Designing a minibinder against a LAGLIDADG endonuclease

Our target is a LAGLIDADG endonuclease from Haloarculaceae, or possibly one domain of it. The site is a set of strands and neighboring loops, rich in lysine and arginine.

The target's sequence is MTEQIDWRRAYIAGLVDNHAGVVVTIAKRAETSIGFGVQTECRIKLPAQESVDVLTAVSEEHDIAYRVKTNRDTTYDSYQFVTSRRGDVQEFLRLVQPYLTVRADAVELLCETIIPRLEAGDHRAKSSFLSLMQDIETFREQVGRANRSKYDLEFFENEWGMAPSD

We start from this 70-residue binder: MYFYDDDGEYYEVSRALIRRILRAVREGAYLEDLYDIYRRYNGDSGNAFLAVKAVLDYFWLNNLIPDYFA

This is the structural model for those sequences.
């Protein structure tokens, strides 16, 4: 039995395709074994509370953790919906995945490859991290935004390939 | 000035540091360059990422800079 179309998921998919940051970030983390961590996030900035209400209602119905931030310093209202734990990002994006167009391939890669690899701990060892970086680079290309980070596959190959104590 | 991360932790960032970060943003700096700027003011700590993100997200929410993470 095919699930009935949910207008809210289609609405959110339009926001994800056009307005969301769907983000995989690498940052130094001294407490990890390789010194780097991987963060996921989905974030959407919106001008209207009514759009935020759709996002929060759907998220609460599915037990997805989120935060809403509000702007207090401009001429008009601005809201940011954010979900950031890997499981929450994955579940949120999977809900809207059937309705995506522009970002369908990027979201599939994130939800069905990158996040599962993070859950398996592939970011915790250098060799599996390099393999994971290939998926992250493909994701960055598919999401279509300029990469504002120096941390790419070549960086880590040089960083670790040159180290004498592998 | 205080900036908050997604978990509600806060970071006090001086106005001088804010200006330096925003100048670097206008000049097209990479995220890691911004982390280095933060560390020059505050020392080498594990929270440069979270603090810089909190600053950038604040100005993004206020429509003053583009989304640096997307």
């Amino acid at each position: 039995m095919t699930e009935q179309i949910d207008w809210r998921r289609a609405y959110i998919a339009g926001l994800v395709d056009n307005h969301a940051g769907v983000v995989v970030t690498i940052a130094k983390r001294a407490e990890t074994s390789i010194g780097f961590g991987v963060q996921t996030e989905c974030r959407i900035k919106l001008p209207a509370q009514e759009s935020v209400d759709v996002l929060t209602a759907v998220s609460e119905e599915h037990d997805i953790a989120y935060r809403v931030k509000t702007n207090r310093d401009t001429t008009y209202d601005s809201y940011q919906f954010v979900t950031s734990r890997r499981g929450d990002v994955q579940e949120f994006l999977r809900l809207v995945q059937p309705y995506l167009t522009v970002r369908a391939d990027a979201v599939e890669l994130l939800c069905e490859t990158i996040i599962p690899r993070l859950e398996a701990g592939d970011h915790r060892a250098k060799s599996s991290f390099l393999s994971l970086m290939q998926d992250i680079e493909t994701f960055r290309e598919q999401v279509g935004r300029a990469n504002r980070s120096k941390y790419d596959l070549e960086f880590f190959e040089n960083e670790w390939g040159m180290a004498p104590s592998d | 000035m205080y900036f908050y991360d997604d978990d509600g932790e806060y970071y006090e960032v001086s106005r001088a540091l804010i200006r330096r970060i925003l100048r670097a943003v206008r000049e097209g700096a990479y995220l890691e360059d911004l982390y280095d700027i933060y560390r020059r003011y505050n020392g080498d700590s594990g929270n440069a990422f979270l603090a810089v993100k909190a600053v950038l997200d604040y100005f993004w929410l206020n429509n003053l800079i583009p989304d640096y993470f997307a």

All structures and effects here come from a prediction model, not from measurement, and real binding may differ. Each candidate is made from the best design so far and compared with it, and mutations are always in the binder.

We begin with Asn47→Asp/Leu61→Gln. Asn47 has no steady target contact, while Leu61, on the third helix, lies against the target's Lys45, Lys69 to Asn71, Ser78 and Tyr79. The pair is predicted to be helpful, and we carry both forward. Asp47 also stays clear of the target, but Gln61 hydrogen-bonds to Ser78 and Gln80. An amide probably suits this polar patch better than leucine, though the added negative charge may contribute.

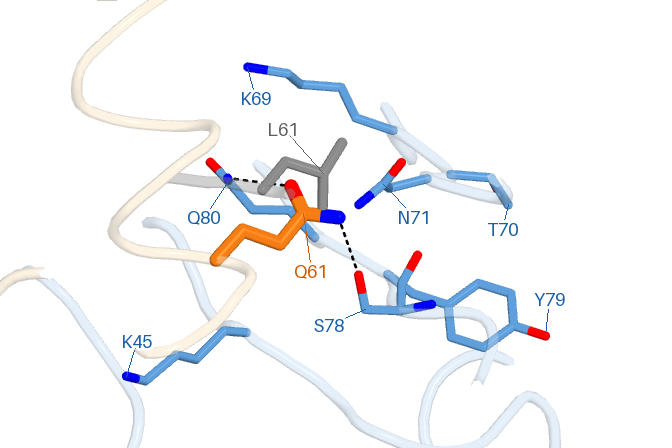
Leu61→Gln near the target's Lys45, Ser78 and Gln80, with the old side chain gray, the new one orange and target residues blue. These views use one predicted model apiece and draw its polar contacts as dashes; some don't hold up in repeat predictions, and the text doesn't count them.

Next comes Tyr30→Phe/Glu32→Arg. Tyr30 rests on the target loop from Arg148 to Lys150, and Glu32 hydrogen-bonds to Ser149 and the Lys150 backbone. The predicted effect is very harmful. The model cannot place the binder reliably, perhaps because arginine brings positive charge to an already positive loop.

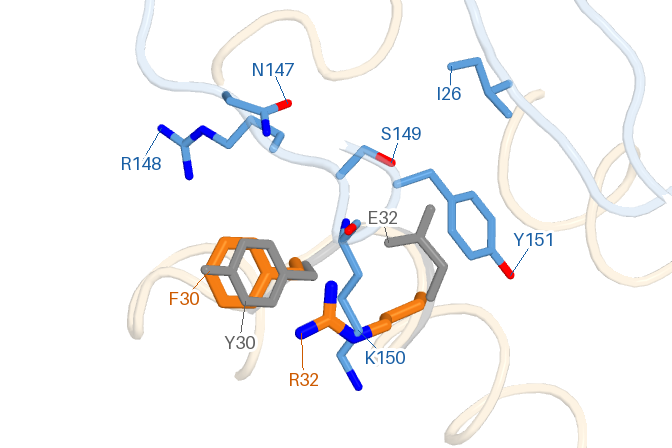
Tyr30→Phe/Glu32→Arg beside target residues Arg148 to Tyr151.

Now take Asp7→Glu/Glu32→Arg, where Asp7 only grazes the target's Arg67 and Glu32 holds that same loop. This is predicted to be very harmful, again with no trustworthy pose. Both partner mutations are conservative, so suspicion falls on the shared Arg32.

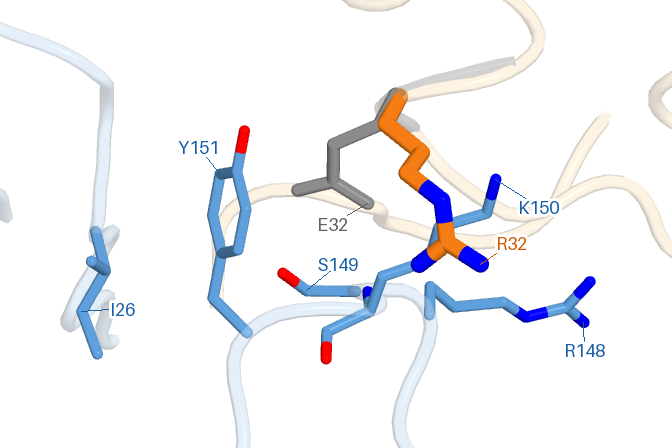
Glu32→Arg with the target's Ser149, Lys150 and Tyr151.

Tyr30→Asp/Glu32→Asp puts short acids in place of the ring and the glutamate that meet the target's Ser149 and Lys150. The candidate is predicted to be harmful. Asp32 keeps the hydrogen bonds, but Asp30 has no steady contact and the binder sits differently. Negative charge apparently cannot replace reach and packing.

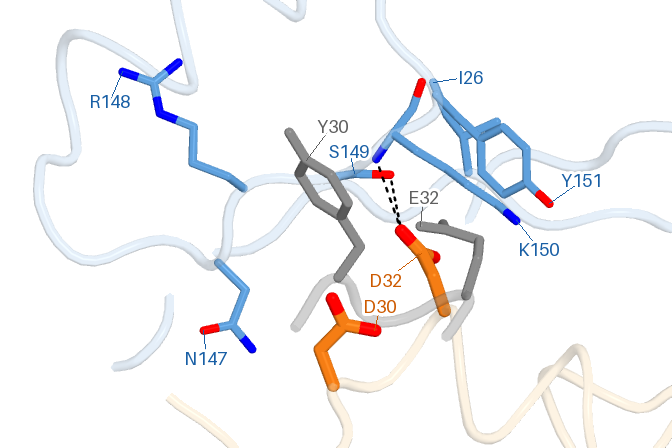
Tyr30→Asp/Glu32→Asp by the target loop from Asn147 to Tyr151.

In Tyr30→Glu/Asp67→Asn, we replace that ring along with a tail aspartate that forms salt bridges to the target's Arg43 and Arg145. Together they are predicted to be very harmful. Glu30 rests only on Lys150, and Asn67 just brushes Gly21 and Arg145. Lost packing, lost charge pairing or both could be responsible.

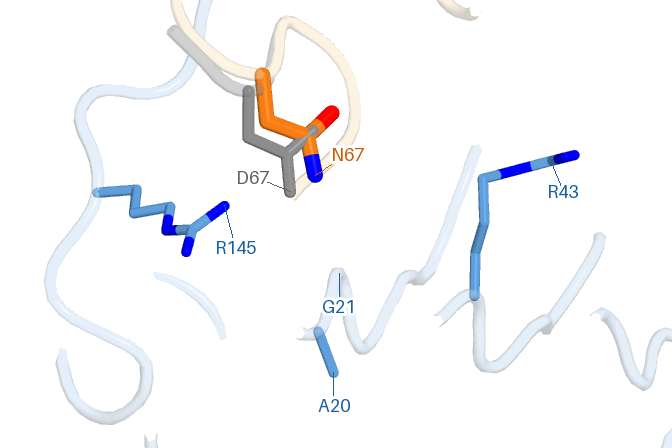
Asp67→Asn near the target's Arg43 and Arg145.

Consider Glu32→Trp/Trp60→Tyr. Glu32 bonds to the target loop, and Trp60 lies against the target's Ala20, Arg43, Lys45 and Gln80. Here the prediction is very harmful, and no dependable pose emerges. Trp32 cannot accept hydrogen bonds as glutamate does, and Tyr60 offers a smaller ring, so both regions may be disturbed.

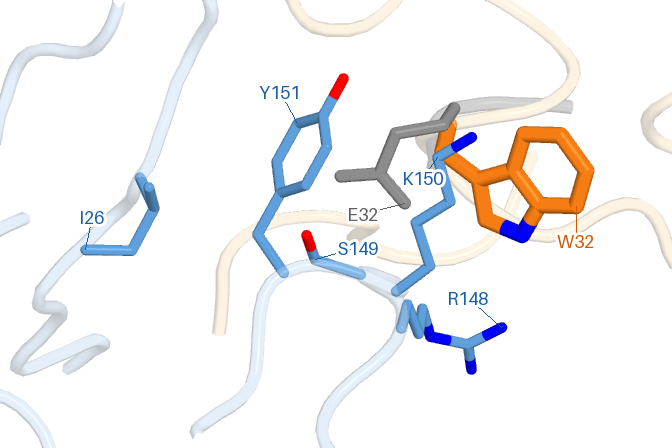
Glu32→Trp alongside the target's Ser149, Lys150 and Tyr151.

With Gln61→Leu/Phe69→Tyr, we change the amide bonded to the target's Ser78 and Gln80, and a tail ring touching its Val23 and Arg43. This combination is predicted to be harmful. Tyr69 keeps the old contacts, whereas Leu61 cannot make glutamine's side-chain hydrogen bonds, which seems the likelier cost.

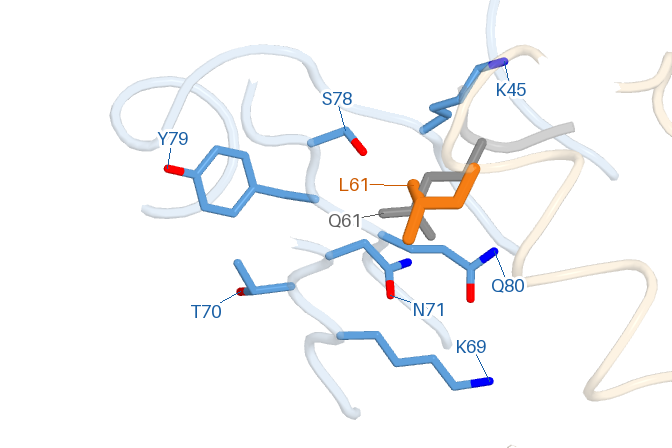
Gln61→Leu among the target's Lys45, Asn71, Ser78 and Gln80.

We turn to Phe49→Gly/Asp67→Leu. Phe49 covers the target's Thr25 and Gln39, and Asp67 pairs with Arg43 and Arg145. The change is predicted to be harmless, with about the same result, and we do not keep it. Gly49 loses contact, Leu67 leans on Arg145, and the binder's Asp6 picks up a salt bridge to Arg43. Neither old side chain seems essential, which points toward Tyr30 as the costlier loss in Tyr30→Glu/Asp67→Asn.

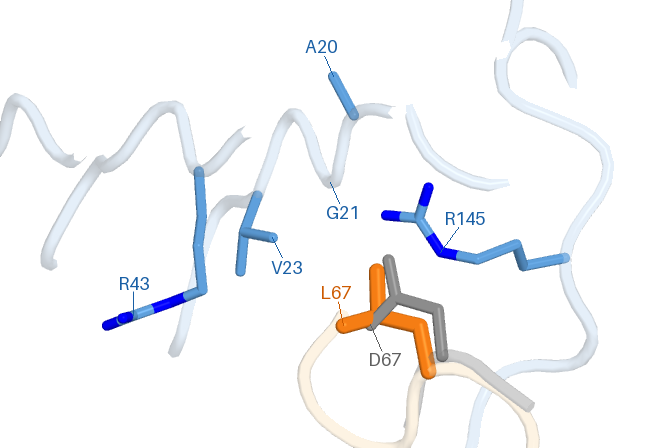
Asp67→Leu with the target's Arg43 and Arg145.

Another candidate is Val25→Ile/Gln61→Leu. Val25, in the first helix, skims the target's Arg148, while Gln61 bonds to Ser78 and Gln80. It is predicted to be very harmful. Ile25 makes no steady contact, and Leu61 touches only Lys45 and Ser78. This again suggests glutamine matters, though the contacts do not explain the size of the drop.

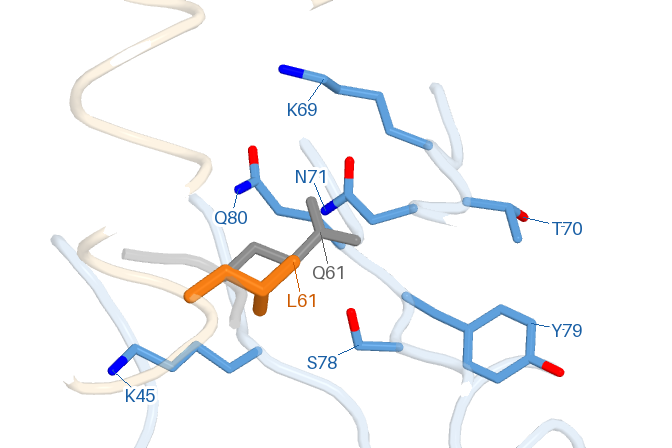
Gln61→Leu facing the target's Lys45, Ser78 and Gln80.

What about Tyr58→Trp/Asp67→Trp? Tyr58 sits against the target's Asn71, and Asp67 between its Arg43 and Arg145. These mutations are predicted to be very harmful. Trp58 loses contact, Trp67 settles on Arg43 and Lys45, and the binder shifts, breaking the backbone hydrogen bond from its Leu31 to the target's Arg148. The rings may be too bulky for the earlier pose.

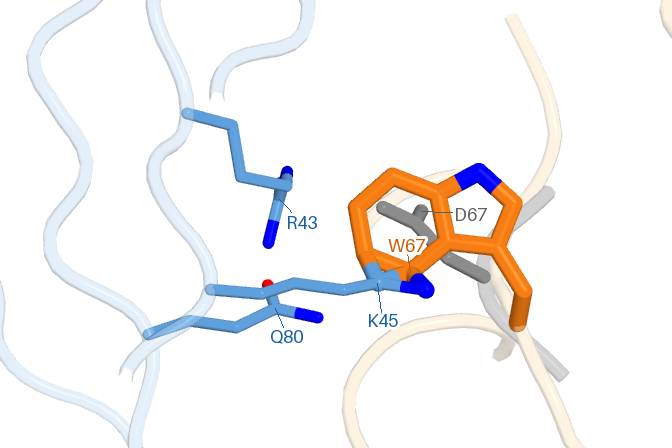
Asp67→Trp near the target's Arg43, Lys45 and Gln80.

Tyr30→Ala/Leu31→Glu alters the ring on the target loop and its neighbor, whose backbone bonds to Arg148. The predicted outcome is harmful. Ala30 hardly reaches Arg148, Glu31 has no steady contact, and the pose moves. These neighbors probably help seat the binder on the loop.

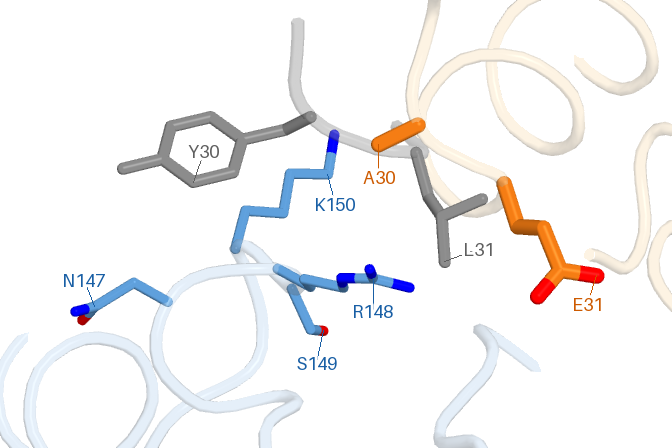
Tyr30→Ala/Leu31→Glu beside target residues Asn147 to Lys150.

Then we have Tyr4→Glu/Asp57→Ser. Tyr4, on a binder strand, grazes the target's Lys69. Asp57 pairs with Arg43 and Lys69 but also lies near the acidic Glu41. This candidate is predicted to be helpful and becomes the best design so far. Glu4 forms a salt bridge to Arg67 and a backbone hydrogen bond to Lys69, while Ser57 bonds to Lys69 and Gln80. The gain may come from the new charge pair, from relieving repulsion with Glu41, or both.

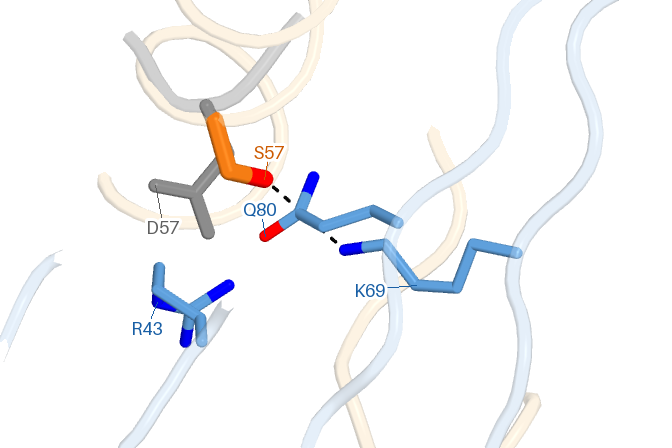
Asp57→Ser with the target's Arg43, Lys69 and Gln80.

From there, we try Gly28→Glu/Lys53→Arg. Gly28 just brushes the target's Arg148, and Lys53 pairs with Glu41, close to the positive Arg43. The pair is predicted to be harmful. Arg53 keeps the salt bridge and Glu28 makes a backbone hydrogen bond to Arg148, but the binder shifts and its Asp6 loses Arg43. Bulkier side chains may be moving it, though the contacts do not say which.

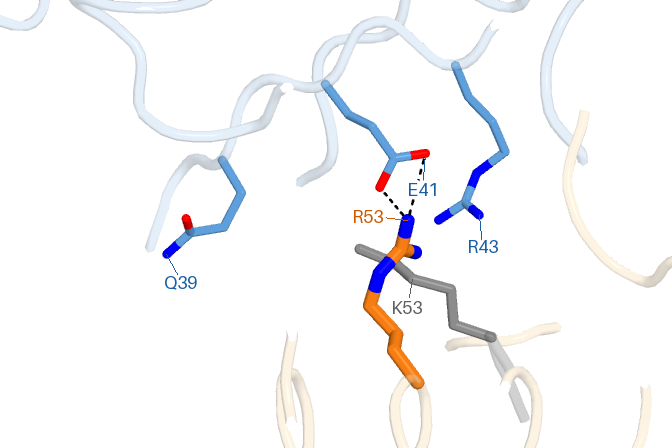
Lys53→Arg by the target's Gln39, Glu41 and Arg43.

In Gln61→His/Asn62→Met, both old residues hydrogen-bond to the target's Ser78, with Gln61 also reaching Gln80 and the Lys69 backbone, and Asn62 reaching Asn71. We get a harmful prediction. His61 keeps bonds to Ser78 and Gln80 but loses those to the target backbone, and Met62 merely rests on Thr74. The thinner polar network is a plausible cause.

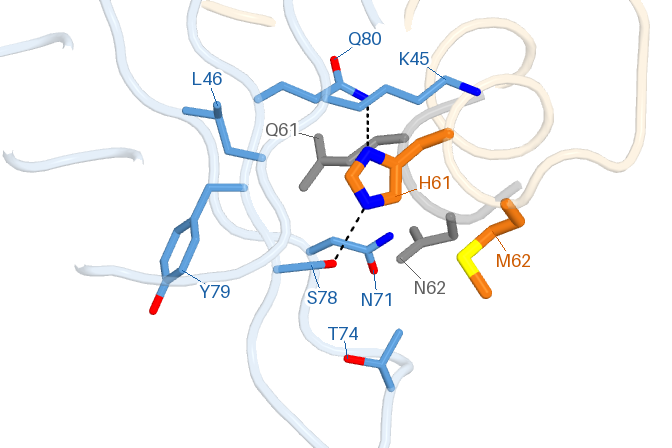
Gln61→His/Asn62→Met near the target's Asn71, Thr74, Ser78 and Gln80.

Asp6→Phe/Glu32→Met replaces one acid paired with the target's Arg43 and Lys69, and another bonded to Ser149 and Lys150. It is predicted to be very harmful, leaving the binder's position uncertain. Hydrophobic side chains presumably cannot satisfy these polar partners.

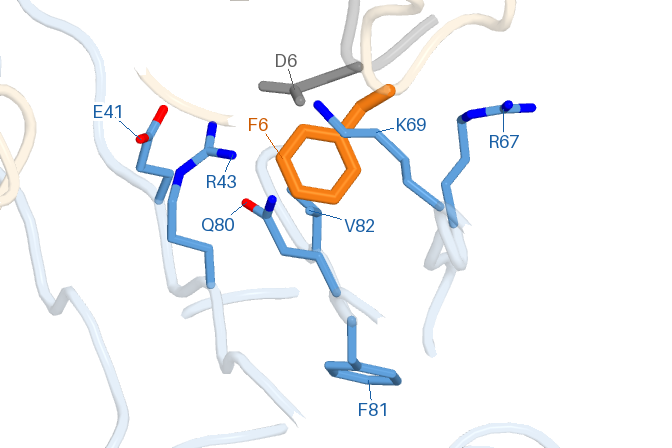
Asp6→Phe with the target's Arg43, Arg67 and Lys69.

Now comes Asp5→Leu/Asp6→Glu. Asp5 skims the target's Arg67 and Lys69, while Asp6 forms salt bridges to Arg43 and Lys69. The effect is predicted to be very harmful. Leu5 stays peripheral, and Glu6 loses those salt bridges while remaining near the target's Glu41. Aspartate's shorter reach may matter, although removing the neighboring charge could also hurt.

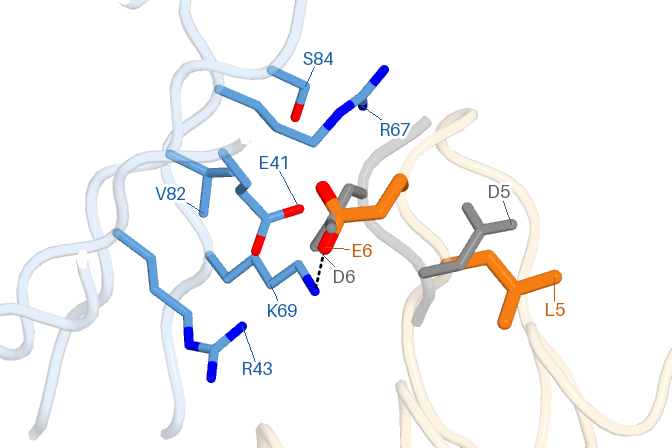
Asp5→Leu/Asp6→Glu near the target's Glu41, Arg43, Arg67 and Lys69.

Tyr68→Glu/Phe69→Tyr changes the tail, where Tyr68 lies on the target's Arg148 and Phe69 now only grazes Val23 and Glu41. This is predicted to be helpful, and we keep both. Glu68 rests on Arg145 and makes a backbone hydrogen bond with Arg148, while Tyr69 takes over the packing on Arg148. The tail probably fits this positive loop better. Tyr69 made no such move earlier, so its role may depend on context.

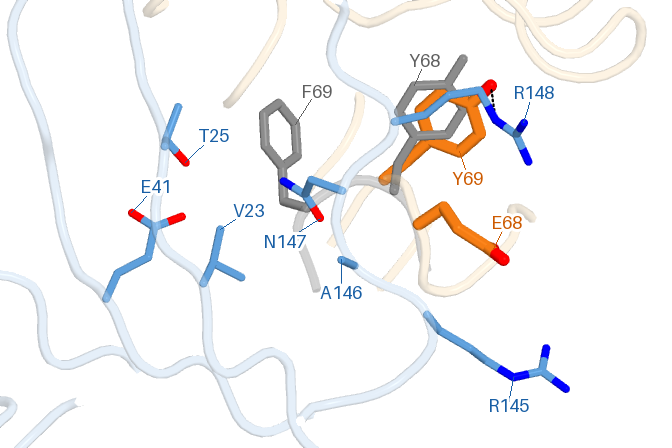
Tyr68→Glu/Phe69→Tyr alongside the target's Val23, Arg145 and Arg148.

That gives us the best design overall, carrying Tyr4→Glu/Asn47→Asp/Asp57→Ser/Leu61→Gln/Tyr68→Glu/Phe69→Tyr. It is predicted to be far better than the start, with a confidently modelled interface.

Its sequence is MYFEDDDGEYYEVSRALIRRILRAVREGAYLEDLYDIYRRYNGDSGDAFLAVKAVLSYFWQNNLIPDEYA

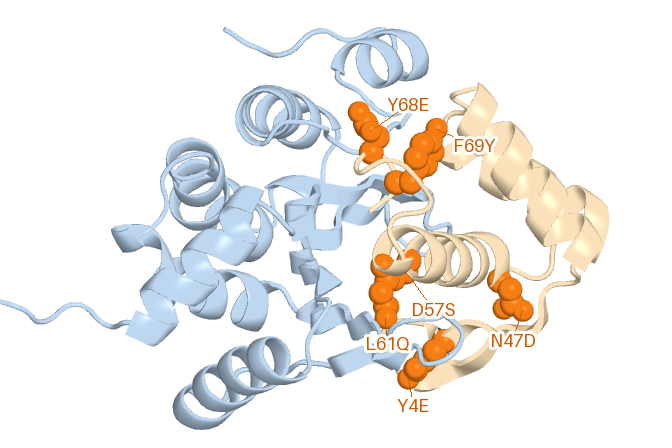
The final complex, with the target pale blue, the binder pale orange and side chains that differ from the start as orange spheres.

So what does this target want? Mutations came in pairs, so individual roles remain inferences. On the target's strands, the predictions favor binder acids at positions 4 and 6, especially aspartate at 6, facing Arg67, Lys69 and Arg43. Along the third helix they favor Lys53 opposite the target's Glu41, a small neutral Ser57, the broad ring of Trp60, and hydrogen-bonding amides at 61 and 62. Against the target loop from Arg145 to Tyr151, they favor Tyr30 and Leu31 for packing, Glu32 for hydrogen bonds, and an acid followed by a ring at 68 and 69. Positions 49 and 67 look more forgiving.

The predictions argue against positive or hydrophobic residues at 32, losing the ring at 30, leucine at 61, and tryptophans together at 58 and 67. Acids seem to suit this positive surface, provided their length and position let them reach a partner.